Mutating a minibinder against a Pseudomonas alpha/beta hydrolase

Target sequence: MTLAWHLALLEPARVQALGALSVPFGGRPKRPAIEMMRTAYAGRFHYILYFQQPGLAEAELDADIGRSLRLLLGGLGGALLADKAADAKLFDGLTDLPLPAWCSPELFAVYARTFTGRGFYGALNWYRNFERNWQRTEPLAELQVRQPTLFLLGEHDPVGRFEAPTLARMAAKVPLLEQHLLPGCGHWLQSEDGPRVNTLLLDFLGRHYPAA

Starting binder sequence: MKLKFVEEVTIPLSEYPGFAKAIAGINPDDDDFEELISDYLPLFYAAEDPNYVAEAVKLEVKDGIVYAKIKIYEIE

Predicted starting complex, target first:
Amino acid sequence: MTLAWHLALLEPARVQALGALSVPFGGRPKRPAIEMMRTAYAGRFHYILYFQQPGLAEAELDADIGRSLRLLLGGLGGALLADKAADAKLFDGLTDLPLPAWCSPELFAVYARTFTGRGFYGALNWYRNFERNWQRTEPLAELQVRQPTLFLLGEHDPVGRFEAPTLARMAAKVPLLEQHLLPGCGHWLQSEDGPRVNTLLLDFLGRHYPAA
Amino acid sequence: MKLKFVEEVTIPLSEYPGFAKAIAGINPDDDDFEELISDYLPLFYAAEDPNYVAEAVKLEVKDGIVYAKIKIYEIE
Repeated sequence: MTLAWHLALLEPARVQALGALSVPFGGRPKRPAIEMMRTAYAGRFHYILYFQQPGLAEAELDADIGRSLRLLLGGLGGALLADKAADAKLFDGLTDLPLPAWCSPELFAVYARTFTGRGFYGALNWYRNFERNWQRTEPLAELQVRQPTLFLLGEHDPVGRFEAPTLARMAAKVPLLEQHLLPGCGHWLQSEDGPRVNTLLLDFLGRHYPAA
Repeated sequence: MKLKFVEEVTIPLSEYPGFAKAIAGINPDDDDFEELISDYLPLFYAAEDPNYVAEAVKLEVKDGIVYAKIKIYEIE
């Protein structure tokens, strides 16, 4: 659950509208997500489970920052959806890829600078906080996001497959939800089709912050 | 996302040993039971094939066995 979704629940008077890309909100599950995933994916690979042990995914991802970025940007579906043994690595079975057509050398340089020197530790820690976040959000368990909300998802985003149950529940937890599925887009919407994302965001904001 | 109905089946929850263990001791008539089914069952189906979503429609107890009637959808 992202910071934006939690802020809308904690401070409803301070958040007049919400926009979210790729990461849906389906409320708080009755069990921690990691516990449920370990049960369902016993004997199988799941990238979130792979990310849990400190140092494990870093060893793979930090070994070649450029290759890791190319595969995450252009090969995410193959990395996440491949049927692999539970002890597999994220990129097992994959070969290196060129940059996707939407990723200019300038944009790639930004990604590369972000991860060079630091590695993937910071990004991976996002996944390592799911249980703590679940514990801390118990007071929010039954709340709805009442603000007007724009949610965008790419047609080919593998997160759409993994989060399909969450996506199906989102309308019940977000009564003023406006959703768009962007044709031809994967996970990296803002980079893959920035003009369309910007148009949708500006139109939405114009409807809910008209004084500008 | 669009969901295309594929089929409706009835299965014993014992076919999911980890799932049956996760819900052990929870009253099947409890609203929390249905929410747990709704959280877990899609994960088991996504683990087999992430193109499908399962939704629990009805839970039945027969001779001490919990059965789930489920709808299966394909993600378009």

All structures and binding effects described here are computed predictions, not experimental observations.

Problem: In the starting binder, Gly18 grazes target Thr39, and Leu36 rests against target Lys30 and Arg31. What is the predicted binding outcome of Gly18→Lys with Leu36→Ile?

Solution: An improvement, and this mutant becomes the parent. Lys18 hydrogen-bonds to the backbone of target Ala40, although it also brings its positive charge near target Arg44. Ile36 keeps the leucine's contacts. The new hydrogen bond is a plausible source of the gain, but neither mutation is tested alone.

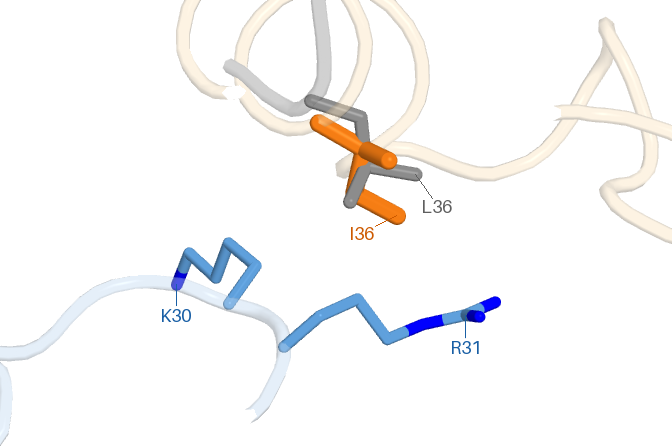
Leu36→Ile beside target Lys30 and Arg31, with the old side chain gray, the new one orange and target residues blue. In every panel, a dashed line is a polar contact in that particular model; only those that persist from model to model count as bonds in the text.

Problem: Binder Leu43, in the second helix, lies against target Met36. What verdict would you give Leu43→Glu for binding?

Solution: Very unfavourable; predicted binding drops sharply, and the parent stays. Glu43 leaves target Met36 and only brushes target Tyr41, while binder Glu48 loses its salt bridge to target Arg44. A carboxylate is costly to strip of water, so it probably suits this nonpolar patch much less than leucine does.

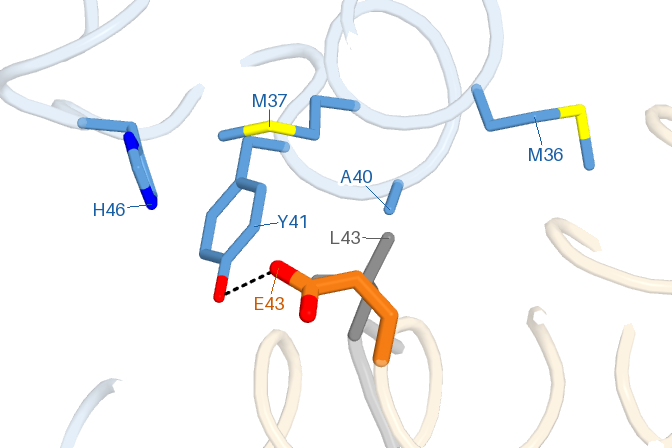
Leu43→Glu with target Met36, Met37, Ala40, Tyr41 and His46.

Problem: Binder Tyr40 contacts target Met36 and Thr39, and binder Leu43 also meets that methionine. Binder Ala47 touches target Tyr41 and hydrogen-bonds through its backbone to target Arg44, the salt-bridge partner of binder Glu48. Indicate whether combining Tyr40→His, Leu43→Ile, Ala47→Ser and Glu48→Asp raises, lowers or preserves binding.

Solution: It greatly lowers predicted binding, so the parent is kept. The mutant cannot be placed reliably on the target, leaving no new contacts to read. Individually modest changes may add up along one helix face, but the blame cannot be divided.

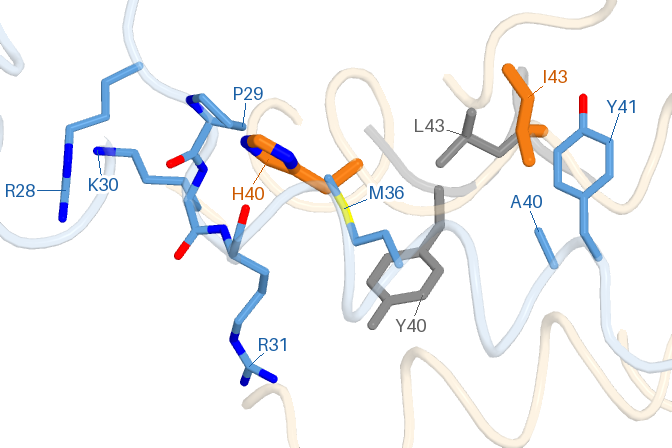
Tyr40→His and Leu43→Ile overlaid on the parent's pose, near target Arg31, Met36, Ala40 and Tyr41.

Problem: In the binder's loops, Ile26 contacts target Arg31, and Pro50 skims target Leu81 and Arg161. How does binding fare with Ile26→Leu and Pro50→Phe?

Solution: A reduction is predicted, and the parent stands. Phe50 reaches target Tyr41, Leu81, Arg161 and Phe162, but Leu26 hardly meets target Arg31, and binder Glu48 loses its salt bridge. Those losses may outweigh the ring's contribution; broader contact at one position does not guarantee a better design.

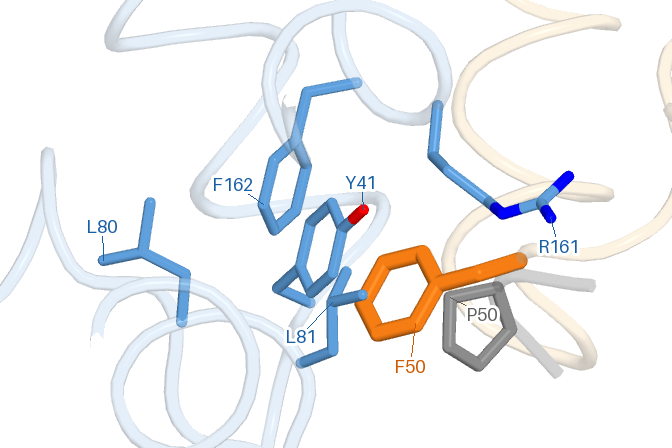
Pro50→Phe among target Tyr41, Leu81, Arg161 and Phe162.

Problem: Binder Ala46, in the second helix, makes only glancing contact with target Tyr41. What is your verdict on Ala46→His?

Solution: Favourable; predicted binding goes up, and His46 is carried forward. It hydrogen-bonds to the backbone of target Arg161 and leans on target Pro165. Binder Lys18 and Tyr40 also gain hydrogen bonds, to the backbones of target Ala42 and Arg31 respectively. Histidine probably fits because it offers both a flat surface and polar nitrogens where alanine is too short to reach.

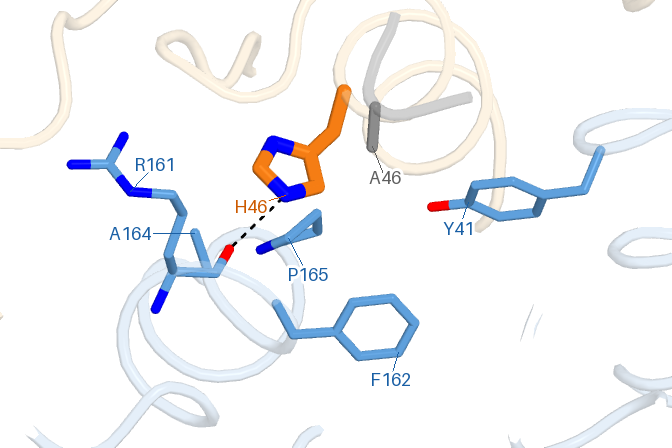
Ala46→His with target Tyr41, Arg161, Phe162 and Pro165.

Problem: Binder Glu35 forms a salt bridge with target Lys30, though it lies near the like-charged target Glu142. Binder Ile36 contacts target Lys30 and Arg31, binder Pro42 meets target Pro165, and binder Glu48 grazes target Arg44. Do Glu35→Met, Ile36→Thr, Pro42→Val and Glu48→Lys together raise, lower or preserve binding?

Solution: They lower it steeply in the prediction, and the parent is unchanged. Met35 still touches target Lys30 but cannot pair with its charge, and Thr36 retains only target Arg31. Val42 and Lys48 keep much the same contacts as before. A looser hold on target Lys30 is a likely contributor, though no mutation is isolated.

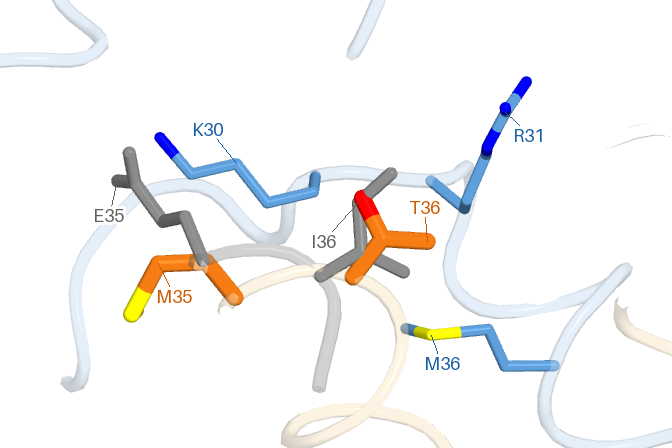
Ile36→Thr and Glu35→Met near target Lys30, Arg31 and Met36.

Problem: Binder Phe19, in the first helix, has no lasting target contact, and binder Pro50 just reaches target Arg161. What is the binding outcome of Phe19→Met with Pro50→Met?

Solution: A predicted reduction, so neither is kept. Met50 settles against target Arg161 and Phe162, Met19 stays off the target, and binder Val53 loses target Ala164. The contacts do not clearly explain the decline. Phe19 might support the binder's own fold.

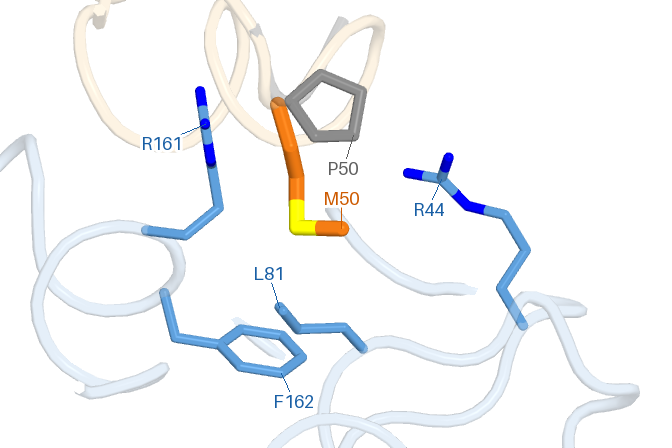
Pro50→Met with target Arg44, Leu81, Arg161 and Phe162.

Problem: Binder Tyr16 sits in a loop without steady target contact, while binder Phe44 covers target Met36, Thr39 and Ala40. How would you judge Tyr16→Arg with Phe44→Ile?

Solution: Neutral; predicted binding is about flat, and the parent is retained. Arg16 stays clear of the target, and Ile44 keeps only target Ala40. Elsewhere, binder Ala22 and Tyr40 form new hydrogen bonds with target Arg31, while binder Ile36 slips off it. Gains and losses may cancel, and a ring at binder position 44 seems dispensable.

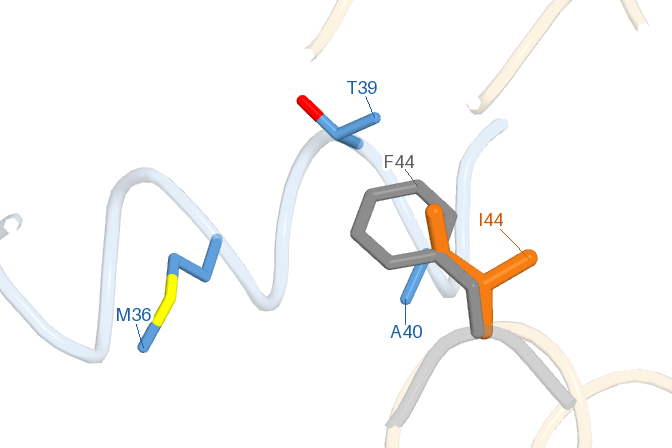
Phe44→Ile beside target Met36, Thr39 and Ala40.

Problem: Binder Ala47 nestles against target Ala40 and Tyr41, with its backbone hydrogen-bonded to target Arg44. Binder Pro50 lightly touches target Arg161. Indicate whether Ala47→Gly with Pro50→Ala raises, lowers or preserves binding.

Solution: Predicted binding is much lower, with no dependable bound structure, and the parent remains. Glycine removes a packing methyl group and tends to weaken helices, while replacing proline frees the loop. Together they may leave this end of the helix too flexible.

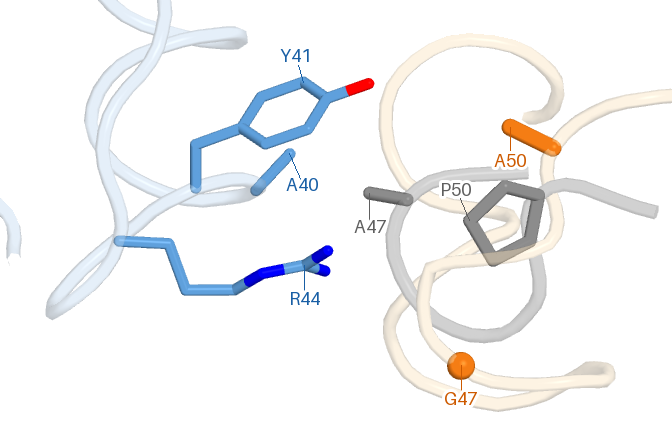
Ala47→Gly and Pro50→Ala overlaid on the parent's pose, with target Ala40, Tyr41 and Arg44.

Problem: Binder Glu15 lies in a loop and makes no consistent target contact. What does Glu15→Lys do to binding?

Solution: No meaningful shift is predicted, and the parent keeps its glutamate. Lys15 does not engage the target either, which probably explains why reversing the charge matters so little.

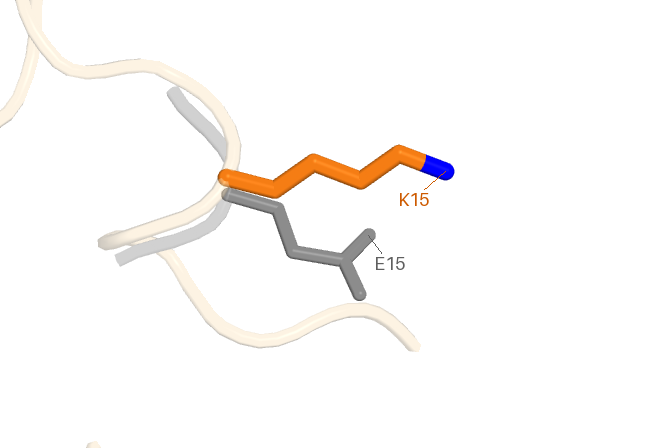
Glu15→Lys, with no target residue close enough to be drawn.

Problem: Binder Ile26 grazes target Arg31, and binder Leu41 has no steady partner on the target. Binder Phe44 covers target Met36, Thr39 and Ala40, and binder Pro50 skims target Arg161. What verdict would you give Ile26→Val, Leu41→Ile, Phe44→Ile and Pro50→Met together?

Solution: Favourable; predicted binding rises, and all four enter the parent. Met50 lies against target Arg161 and Phe162 and hydrogen-bonds to that arginine through its backbone, which proline, lacking an amide hydrogen, cannot do as a donor. Ile44 touches only target Ala40, while Val26 and Ile41 change little. Binder Lys21 and Tyr40 gain contact with target Thr39, and binder Met1 with target Ala168. Met50 and Ile44 each appeared earlier in mutants that did not improve, so the benefit seems to depend on the combination.

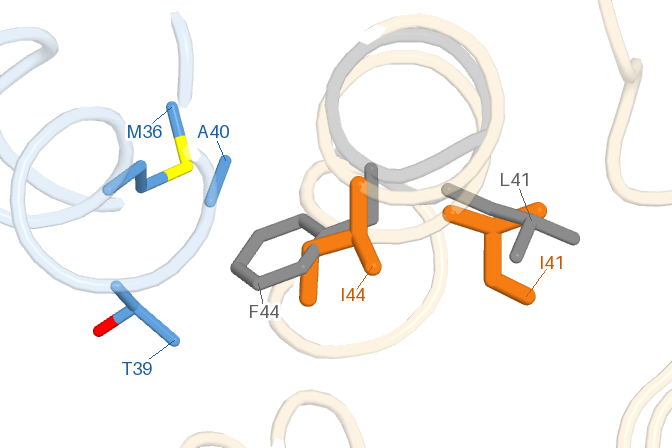
Phe44→Ile and Leu41→Ile with target Met36, Thr39 and Ala40.

Problem: Binder Lys18 touches target Ala40 and hydrogen-bonds to its backbone, and binder Glu35 pairs with target Lys30. Binder Tyr40 rests on target Met36 and Thr39, and binder Glu48 brushes target Arg44. Is binding raised, lowered or preserved by Lys18→Thr, Glu35→Asn, Tyr40→Ser and Glu48→Leu together?

Solution: It is lowered severely in the prediction, and the parent stays. No trustworthy complex emerges. Shorter side chains at binder positions 18, 35 and 40 probably give up a hydrogen bond, a salt bridge and aromatic packing at once.

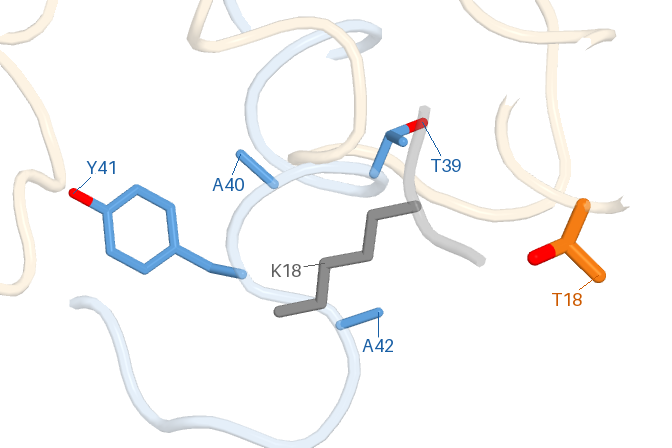
Lys18→Thr overlaid on the parent's pose, near target Thr39, Ala40, Tyr41 and Ala42.

Problem: Binder Lys21, in the first helix, lies against target Thr39. What is the binding outcome of Lys21→Phe?

Solution: A large predicted reduction, so Lys21 is kept. Phe21 still touches target Thr39, while binder Met50 loses its backbone hydrogen bond to target Arg161. These contacts hardly account for so large a drop. A flexible, charged side chain may suit this spot better than a rigid, oily ring.

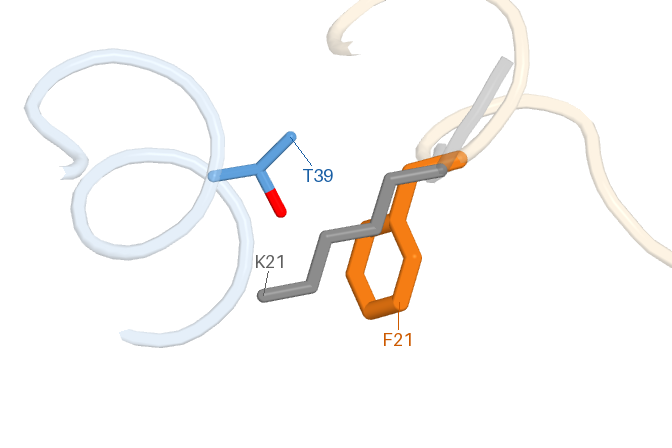
Lys21→Phe beside target Thr39.

Problem: Binder Asp39 contacts target Pro29 and Met36 and hydrogen-bonds to the backbone of target Lys30. What is your verdict on Asp39→Tyr?

Solution: Strongly unfavourable; predicted binding falls, and the parent holds. Tyr39 loses the hydrogen bond and lies against target Met36 and Pro165. The whole binder shifts, its Met1 moving from target Ala164, Leu167 and Ala168 to target Leu153, Gln179 and Leu181. The compact aspartate probably anchors the helix to the target loop in a space that tyrosine cannot fit.

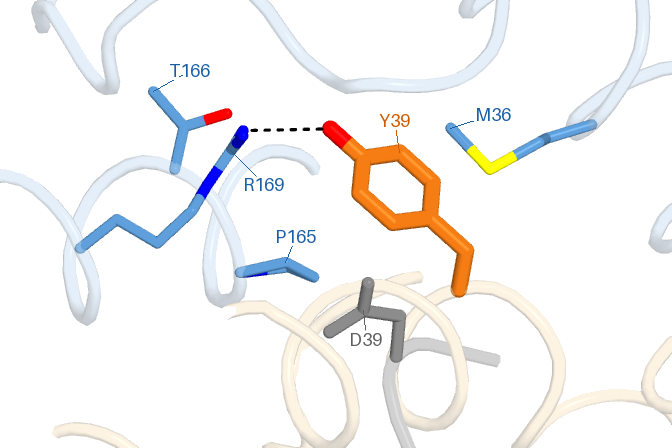
Asp39→Tyr, with the parent overlaid on the mutant's pose, near target Met36, Pro165, Thr166 and Arg169.

Problem: Binder Leu3, in the first strand, grazes target Ala168. Binder His46 hydrogen-bonds to the backbone of target Arg161 and contacts target Pro165. Indicate whether Leu3→Trp with His46→Phe raises, lowers or preserves binding.

Solution: It lowers predicted binding, and the parent is retained. Trp3 spreads over target Ala164, Leu167 and Ala168, but binder Met1 loses both alanines. Phe46 touches target Arg161 and Phe162 without a hydrogen bond, and binder Met50 no longer lies against that arginine. The rings seem to take over their neighbours' contacts while sacrificing a polar one, though their separate effects are unknown.

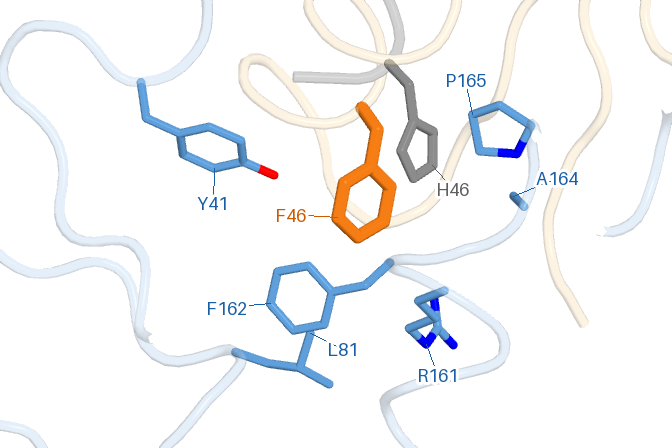
His46→Phe with target Tyr41, Arg161, Phe162 and Pro165.

Problem: Binder Lys18 hydrogen-bonds to the backbone of target Ala40, and binder Tyr40 contacts target Met36 and Thr39. Binder Ala47 sits against target Ala40 and Tyr41, and binder Ile75 against target Arg161 and Ala164. What is the binding outcome of combining Lys18→His, Tyr40→His, Ala47→Val and Ile75→Phe?

Solution: A large predicted reduction, with no credible placement on the target, so the parent stays. Valine and phenylalanine may crowd their sites, and the histidines may not reproduce the old contacts. No single cause can be picked out.

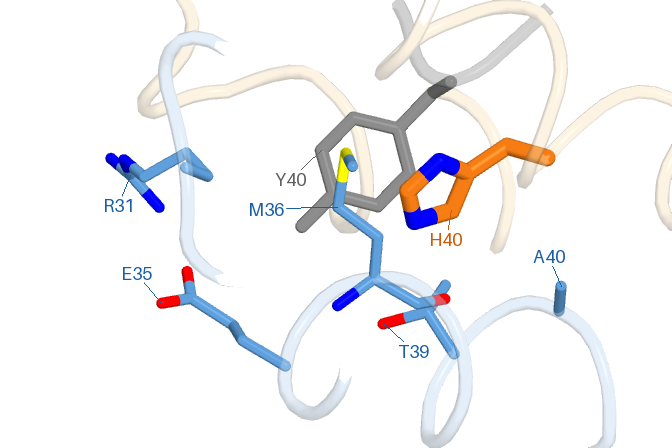
Tyr40→His overlaid on the parent's pose, near target Arg31, Met36, Thr39 and Ala40.

The best design is therefore the standing parent, carrying Gly18→Lys, Ile26→Val, Leu36→Ile, Leu41→Ile, Phe44→Ile, Ala46→His and Pro50→Met. It is predicted to bind far better than the starting design, with a confidently modelled interface.

Final binder sequence: MKLKFVEEVTIPLSEYPKFAKAIAGVNPDDDDFEEIISDYIPLIYHAEDMNYVAEAVKLEVKDGIVYAKIKIYEIE

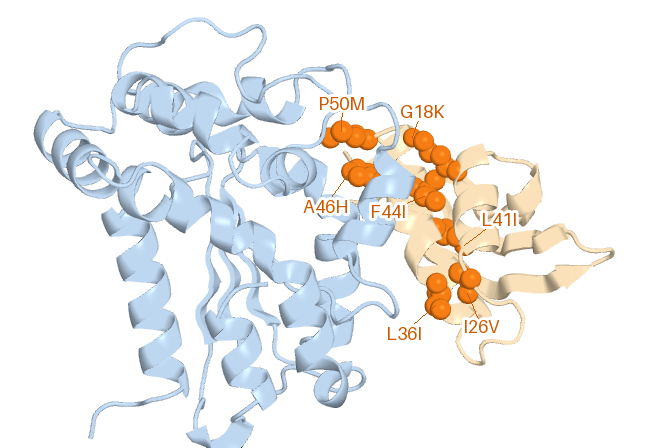
The final complex, with the target pale blue, the binder pale orange and side chains that differ from the start as orange spheres.

The predictions favour a binder whose second helix carries most of the interface. At target Lys30 and Arg31, they favour acidic binder residues at 32 and 35, an aliphatic one at 36, and the small, hydrogen-bonding Asp39. Along target Met36 to Tyr41, they favour nonpolar contact from binder Leu43 and Ile44, with binder Lys18 and Lys21 reaching in from the first helix. Binder Tyr40 and Ala47 also look worth keeping, although they are only ever changed alongside other residues.

Around target Arg161 to Ala168, the predictions favour a hydrogen-bonding ring at binder position 46, flanked by nonpolar Met1, Val53, Ile75 and, in the right combination, Met50. They disfavour a negative charge at binder position 43, aromatic replacements at 21 and 39, and combinations that give up the salt bridge from binder Glu35 or the hydrogen bond from binder His46.